A nanobody against a phosphopantetheine attachment site

A serine flanked by an aspartate and a phenylalanine stood at the start of a helix in the target, a phosphopantetheine attachment site domain from Bacillota. In carrier proteins, the serine of this motif bears the phosphopantetheine arm. All structures and binding effects described here were predicted, and none was measured.

The target sequence was: MEELLEILNEIDDSIDYENETALIDDQLLDSFAIITLVSELEDAFDISIEASEMMPVNFNSAKAIWAMVQRLQED

The starting nanobody sequence was: QVQLQESGGGLVQAGGSLRLSCTTSGFTFGISVESWFRQAPGEEREFVGAILSVFGITDYADSVKGRFTISRDNAKNTFYLQMNSLKTEDTAVYYCARLSNLGRHNFEIVWGQGTQVTVSS

Residues were numbered sequentially along each chain, without an antibody numbering scheme. The binder's CDR2 loop met that serine, target Ser31, and reached a hydrophobic patch around target Met54. CDR1 lay against target Phe32 and Ile35, while CDR3 followed the helix toward the acidic Glu40, Glu42 and Asp43. Each variant was made from the best design so far and compared with it.

The mutation F55L, in CDR2, was predicted to strengthen binding. Binder Phe55 had rested against target Ile24, Ile34, Met54, Met55, Pro56 and Phe59, and leucine retained all but Phe59. Meanwhile, binder Ile31 exchanged target Ile35 and Val38 for Ala51, and binder Leu99 left Ile35. A smaller, branched side chain may have fitted this hydrophobic patch more comfortably than a rigid ring. F55L was carried forward.

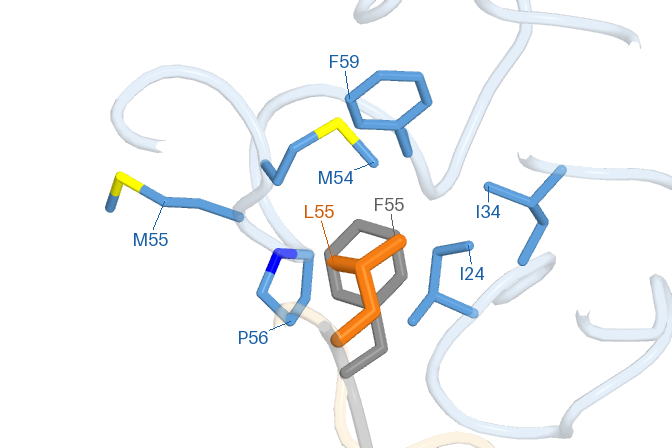
F55L, with the old side chain in gray, the new one in orange, and target Ile24, Ile34, Met54, Met55, Pro56 and Phe59 in blue. These views use one predicted model apiece and draw its polar contacts as dashes; the text counts only contacts that most of the models share.

A variant combining L52P in CDR2 with F107I in CDR3 came out far behind in the prediction. Binder Leu52 had touched target Ser31 and Ile34 and made a backbone hydrogen bond to Ser31, while binder Phe107 had covered target Ile35 and Ser39. The variant could not be placed reliably on the target. Proline restricts the backbone and lacks an amide hydrogen, so it may have disturbed CDR2, but neither mutation was tested alone.

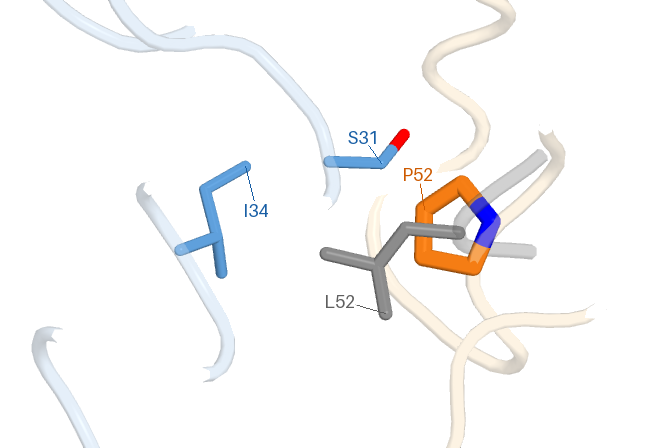
L52P beside target Ser31 and Ile34.

With S32G in CDR1, predicted affinity was essentially unchanged. Serine and glycine alike only grazed target Ile35, suggesting that the side chain contributed little to the interface. The binder kept Ser32.

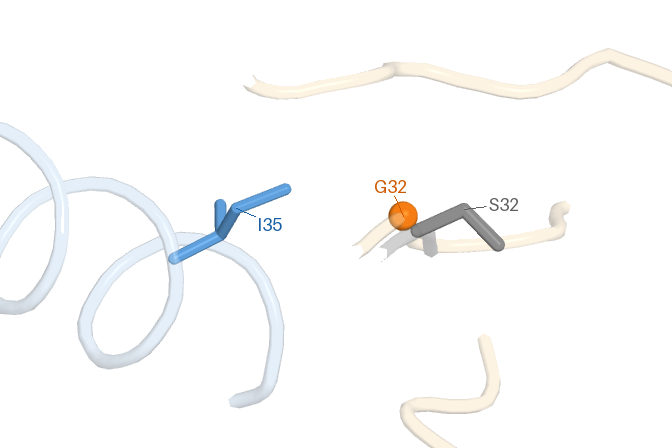
S32G near target Ile35.

The modelled interface improved with V54L in CDR2. Binder Val54 had contacted only target Met54, whereas the longer leucine also reached Ala51. Binder Ile31 gave up its own contact with that alanine, and binder Leu99 regained target Ile35. The added reach probably let position 54 cover more of this nonpolar surface. V54L joined F55L in the best design so far.

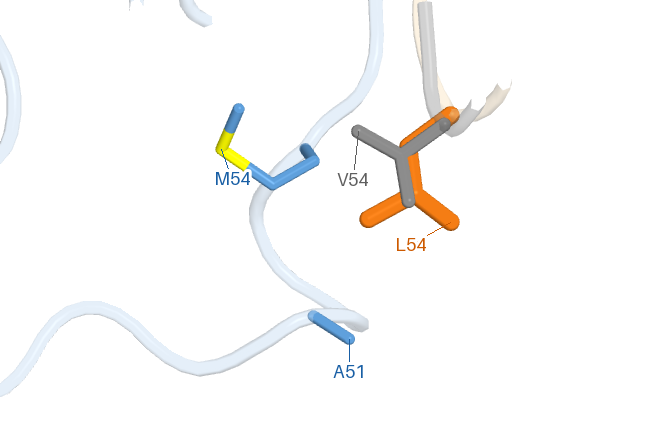
V54L with target Ala51 and Met54.

V33Y, in CDR1, was expected to reduce affinity greatly. Binder Val33 had sat against target Ser31, Phe32 and Ile35, and no dependable bound structure emerged with tyrosine. The space against the start of the helix was probably too tight for a large aromatic ring, and valine stayed.

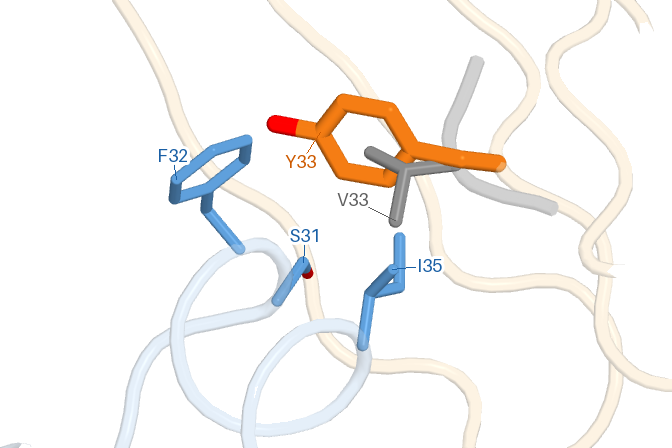
V33Y with target Ser31, Phe32 and Ile35.

When I57F was introduced in CDR2, predicted affinity fell sharply. Binder Ile57 had lain against target Ile24, Gln27 and Asp30, with its backbone hydrogen-bonded to Ser31. The placement of the variant was too uncertain to assign new contacts. Since phenylalanine is also hydrophobic, isoleucine seemed to offer a suitable shape as well as a nonpolar surface.

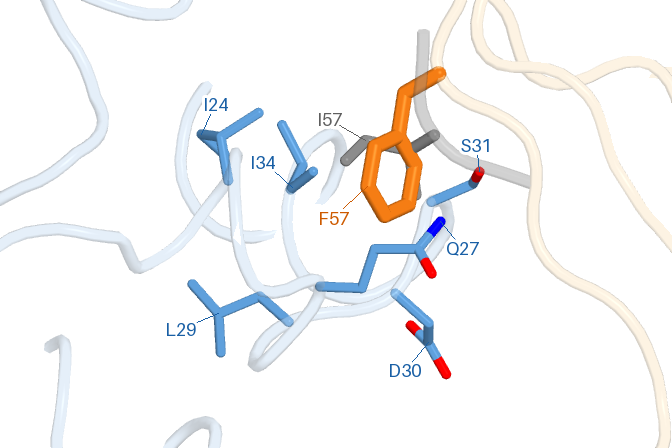
I57F among target Ile24, Gln27, Leu29, Asp30, Ser31 and Ile34.

Together, L54Y in CDR2 and R104Y in CDR3 were predicted to weaken binding substantially. Binder Tyr54 still reached target Ala51 and Met54, but Tyr104 made no lasting contact where arginine had formed a salt bridge with target Asp46. Binder Leu52 and Ile57 also lost their backbone hydrogen bonds to target Ser31, and binder Ile31 left target Ile49. The missing charge pair, a shift of CDR2 around the bulkier ring, or both could have been responsible. Neither mutation was kept.

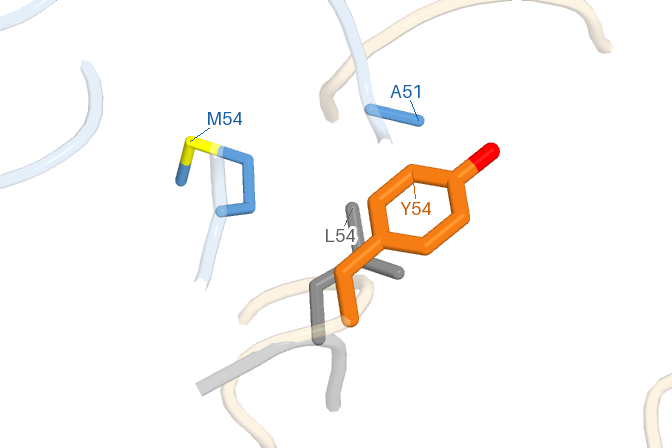
L54Y beside target Ala51 and Met54.

L55F, which returned phenylalanine to CDR2, now beside binder Leu54, came out far behind in the prediction. Binder Leu55 had been touching target Ile24, Met54, Met55 and Pro56, whereas the variant gave no trustworthy arrangement of the complex. This agreed with the earlier preference for leucine, perhaps because the ring crowded the patch.

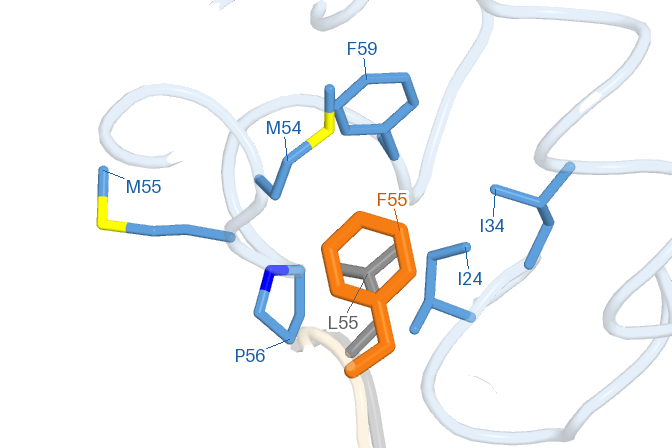
L55F with target Ile24, Ile34, Met54, Met55, Pro56 and Phe59.

The modelled interface deteriorated with D59V in CDR2. Binder Asp59 had sat close to the like charge of target Asp30, but had also hydrogen-bonded to both the backbone and the side chain of target Ser31. Valine removed the repulsion and touched target Asp30 and Phe32, but could form neither bond. The bonds were apparently worth more than the repulsion cost, and Asp59 remained.

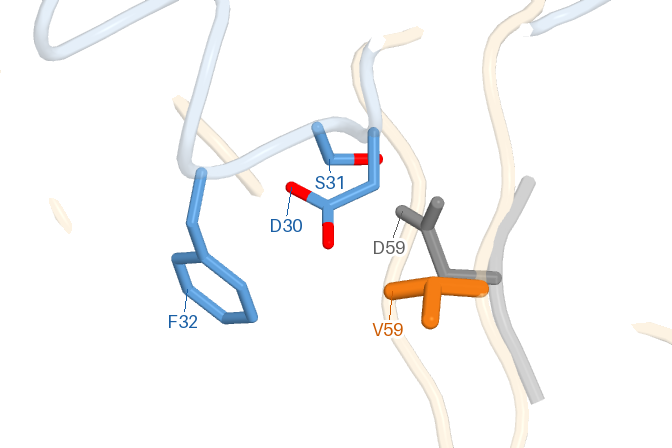
D59V with target Asp30, Ser31 and Phe32.

Predicted affinity fell for a variant carrying L54S in CDR2 and H105R in CDR3. Serine only brushed target Met54, where leucine had covered both Ala51 and Met54. Binder Arg105 preserved the backbone hydrogen bond to target Ser39 and formed salt bridges with Glu40 and Asp43, both of which histidine had contacted. The lost nonpolar contact may have outweighed any benefit from these charge pairs, although the two effects were not separated. Both mutations were dropped.

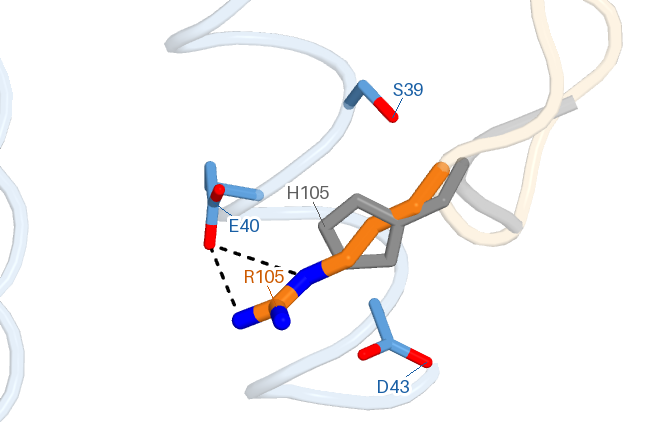
H105R facing target Ser39, Glu40 and Asp43.

F107Y, in CDR3, was predicted to weaken binding. Binder Phe107 had leaned on target Ile35 and Ser39. Tyrosine stayed against Ser39 and hydrogen-bonded to it and to the Ile35 backbone, but lost the nonpolar contact with Ile35. A hydroxyl must shed water to enter an interface, and the new bonds may not have repaid that cost and the lost packing. Phenylalanine was retained.

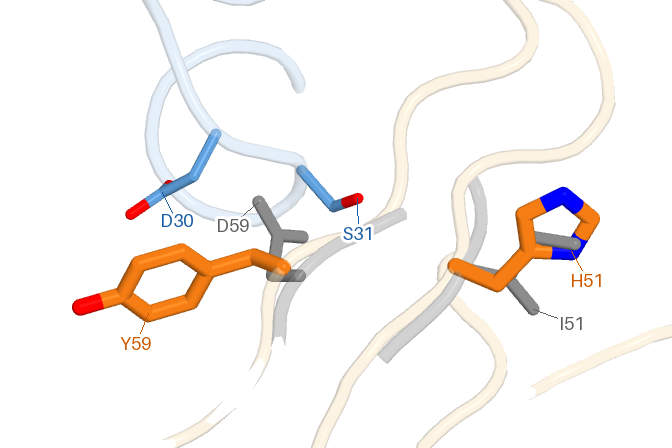
D59Y and I51H with target Asp30 and Ser31.

That comparison at position 107 followed a separate variant of the same best design so far, combining I51H and D59Y in CDR2, which was expected to reduce affinity greatly. Binder Ile51 had only skimmed target Ser31, whereas Asp59 had hydrogen-bonded to it. No reliable complex was obtained. Tyrosine probably could not reproduce the bonds of the compact aspartate, in keeping with D59V, although histidine might also have disturbed the loop. Like F107Y after it, this pair was not carried forward.

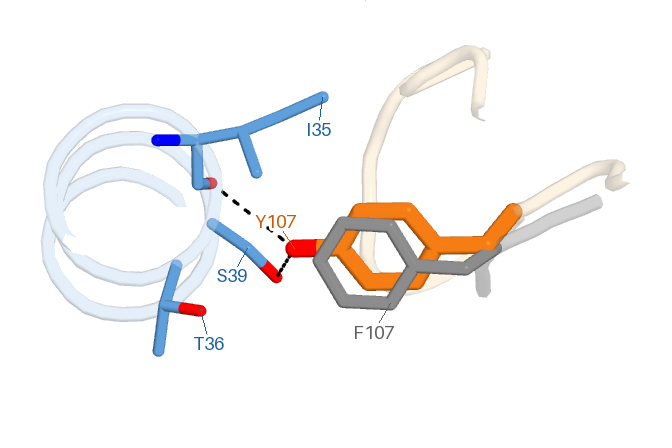
F107Y beside target Ile35, Thr36 and Ser39.

With I57N in CDR2, the modelled interface deteriorated severely. Binder Ile57 had contacted target Ile24, Gln27 and Asp30 and bonded through its backbone to Ser31, but the variant could not be positioned with confidence. Asparagine is similar in size to isoleucine but polar. Taken with I57F, this suggested that the position needed both moderate size and nonpolar character.

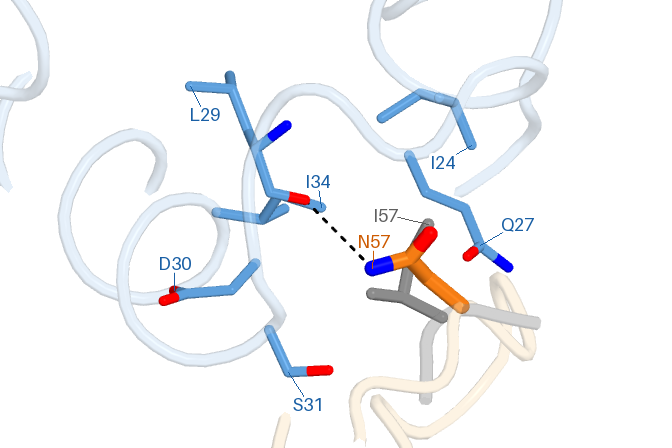
I57N among target Ile24, Gln27, Leu29, Asp30, Ser31 and Ile34.

Predicted affinity rose when H105L and I109E were combined in CDR3. Binder Leu105 lost histidine's hydrogen bond to target Asp43, but kept the backbone bond to Ser39 and lay against Ser39 as well as Glu40 and Asp43. Binder position 109 had no persistent target contact before or after. Elsewhere, binder Asn101 gained contact and a hydrogen bond with target Ser39, binder Ile31 replaced Leu99 against target Ile35, and binder framework residue Phe47 left target Phe32. CDR3 may have settled more closely along the helix, but neither mutation could be credited alone. Both were carried forward.

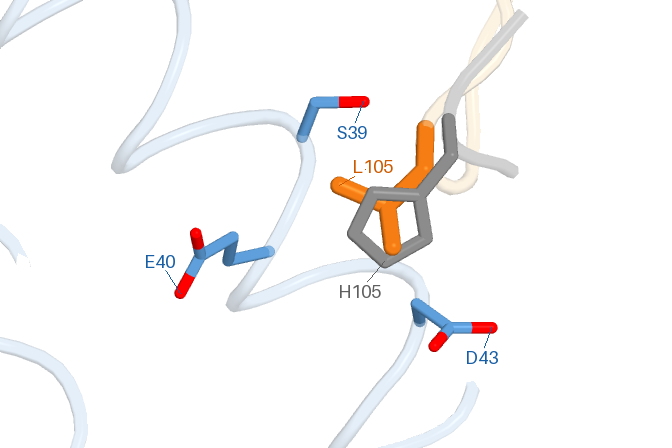
H105L facing target Ser39, Glu40 and Asp43.

The CDR3 mutation G103T came out behind in the prediction. Binder Gly103 had made glancing contact with target Ser39 and Glu42, and threonine grazed only Glu42. Binder Ile31 also lost target Ile35, and binder Ile57 lost target Gln27. The local contacts explained little, though glycine may have allowed a loop shape less accessible to threonine. Glycine stayed.

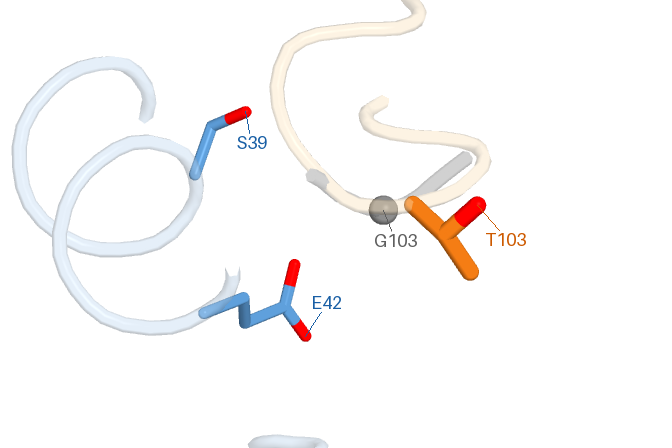
G103T near target Ser39 and Glu42.

A variant with L52T in CDR2 and S100I in CDR3 was predicted to weaken binding greatly. Binder Thr52 hydrogen-bonded to target Ser31 through its side chain, but lacked leucine's backbone bond to Ser31 and its contact with Ile34. Binder position 100 only brushed target Ile35 in either form. Binder Ile31 traded target Ile49 for Val38, and binder Leu99 regained Ile35. The losses at position 52 offered the likelier explanation, though S100I could have contributed, and neither was kept.

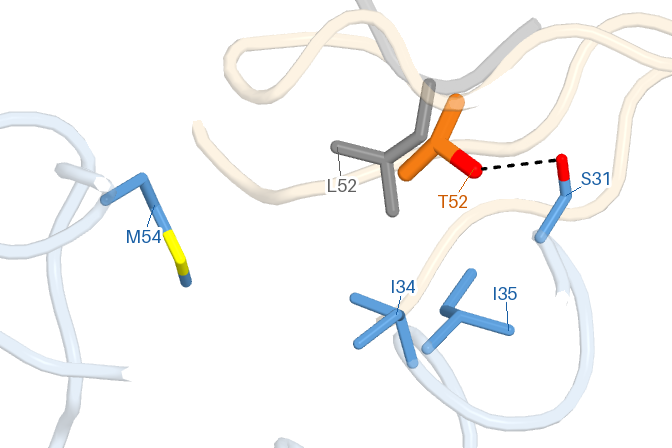
L52T with target Ser31, Ile34, Ile35 and Met54.

When L55F was made in the design carrying H105L and I109E, predicted affinity fell steeply. Both side chains touched target Ile24, Ile34, Met54, Met55, Pro56 and Phe59, so these contacts did not explain the difference. However, binder Ile31 lost target Ile49, and binder Ile57 lost target Gln27 and Asp30. The ring may have been accommodated at the expense of neighboring contacts, and leucine remained.

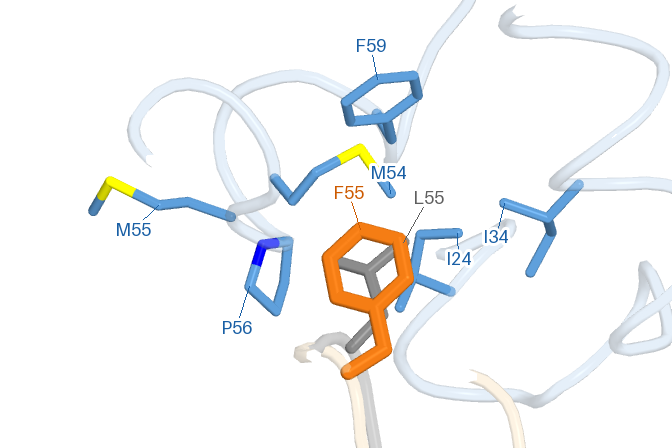
L55F among target Ile24, Ile34, Met54, Met55, Pro56 and Phe59.

The best design overall carried V54L, F55L, H105L and I109E. It came out far ahead of the starting nanobody in the prediction, and its interface was modelled with confidence.

Its sequence was: QVQLQESGGGLVQAGGSLRLSCTTSGFTFGISVESWFRQAPGEEREFVGAILSLLGITDYADSVKGRFTISRDNAKNTFYLQMNSLKTEDTAVYYCARLSNLGRLNFEEVWGQGTQVTVSS

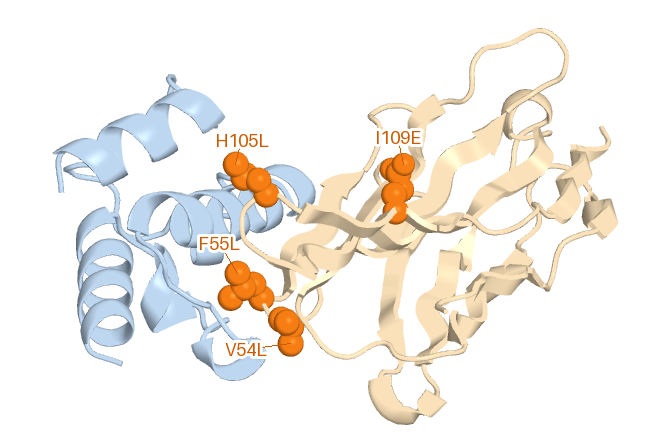
The whole final complex, with the target in pale blue, the binder in pale orange and the side chains that differ from the start as orange spheres.

The predictions favored a binder that surrounded target Ser31 with hydrogen bonds, from the backbones of binder Leu52 and Ile57 and from Asp59, despite the nearby charge of target Asp30. Around these bonds they favored aliphatic side chains of moderate size: valine at binder position 33, leucine at 52, isoleucine at 57, and leucines at 54 and 55 for the patch around target Met54. Along the target helix, the preferred CDR3 had Phe107 against target Ile35, Asn101 bonded to Ser39 and Glu42, glycine at 103, and Arg104 paired with Asp46. Binder Leu105 and Glu109 were supported only as a pair, and positions 52 and 104 were changed only alongside other mutations.

The predictions disfavored aromatic rings at binder positions 33, 55 and 57, a polar side chain at 57, and changes that removed the existing hydrogen bonds to target Ser31. Variants that gained hydrogen bonds or salt bridges while giving up nonpolar contact also came out behind.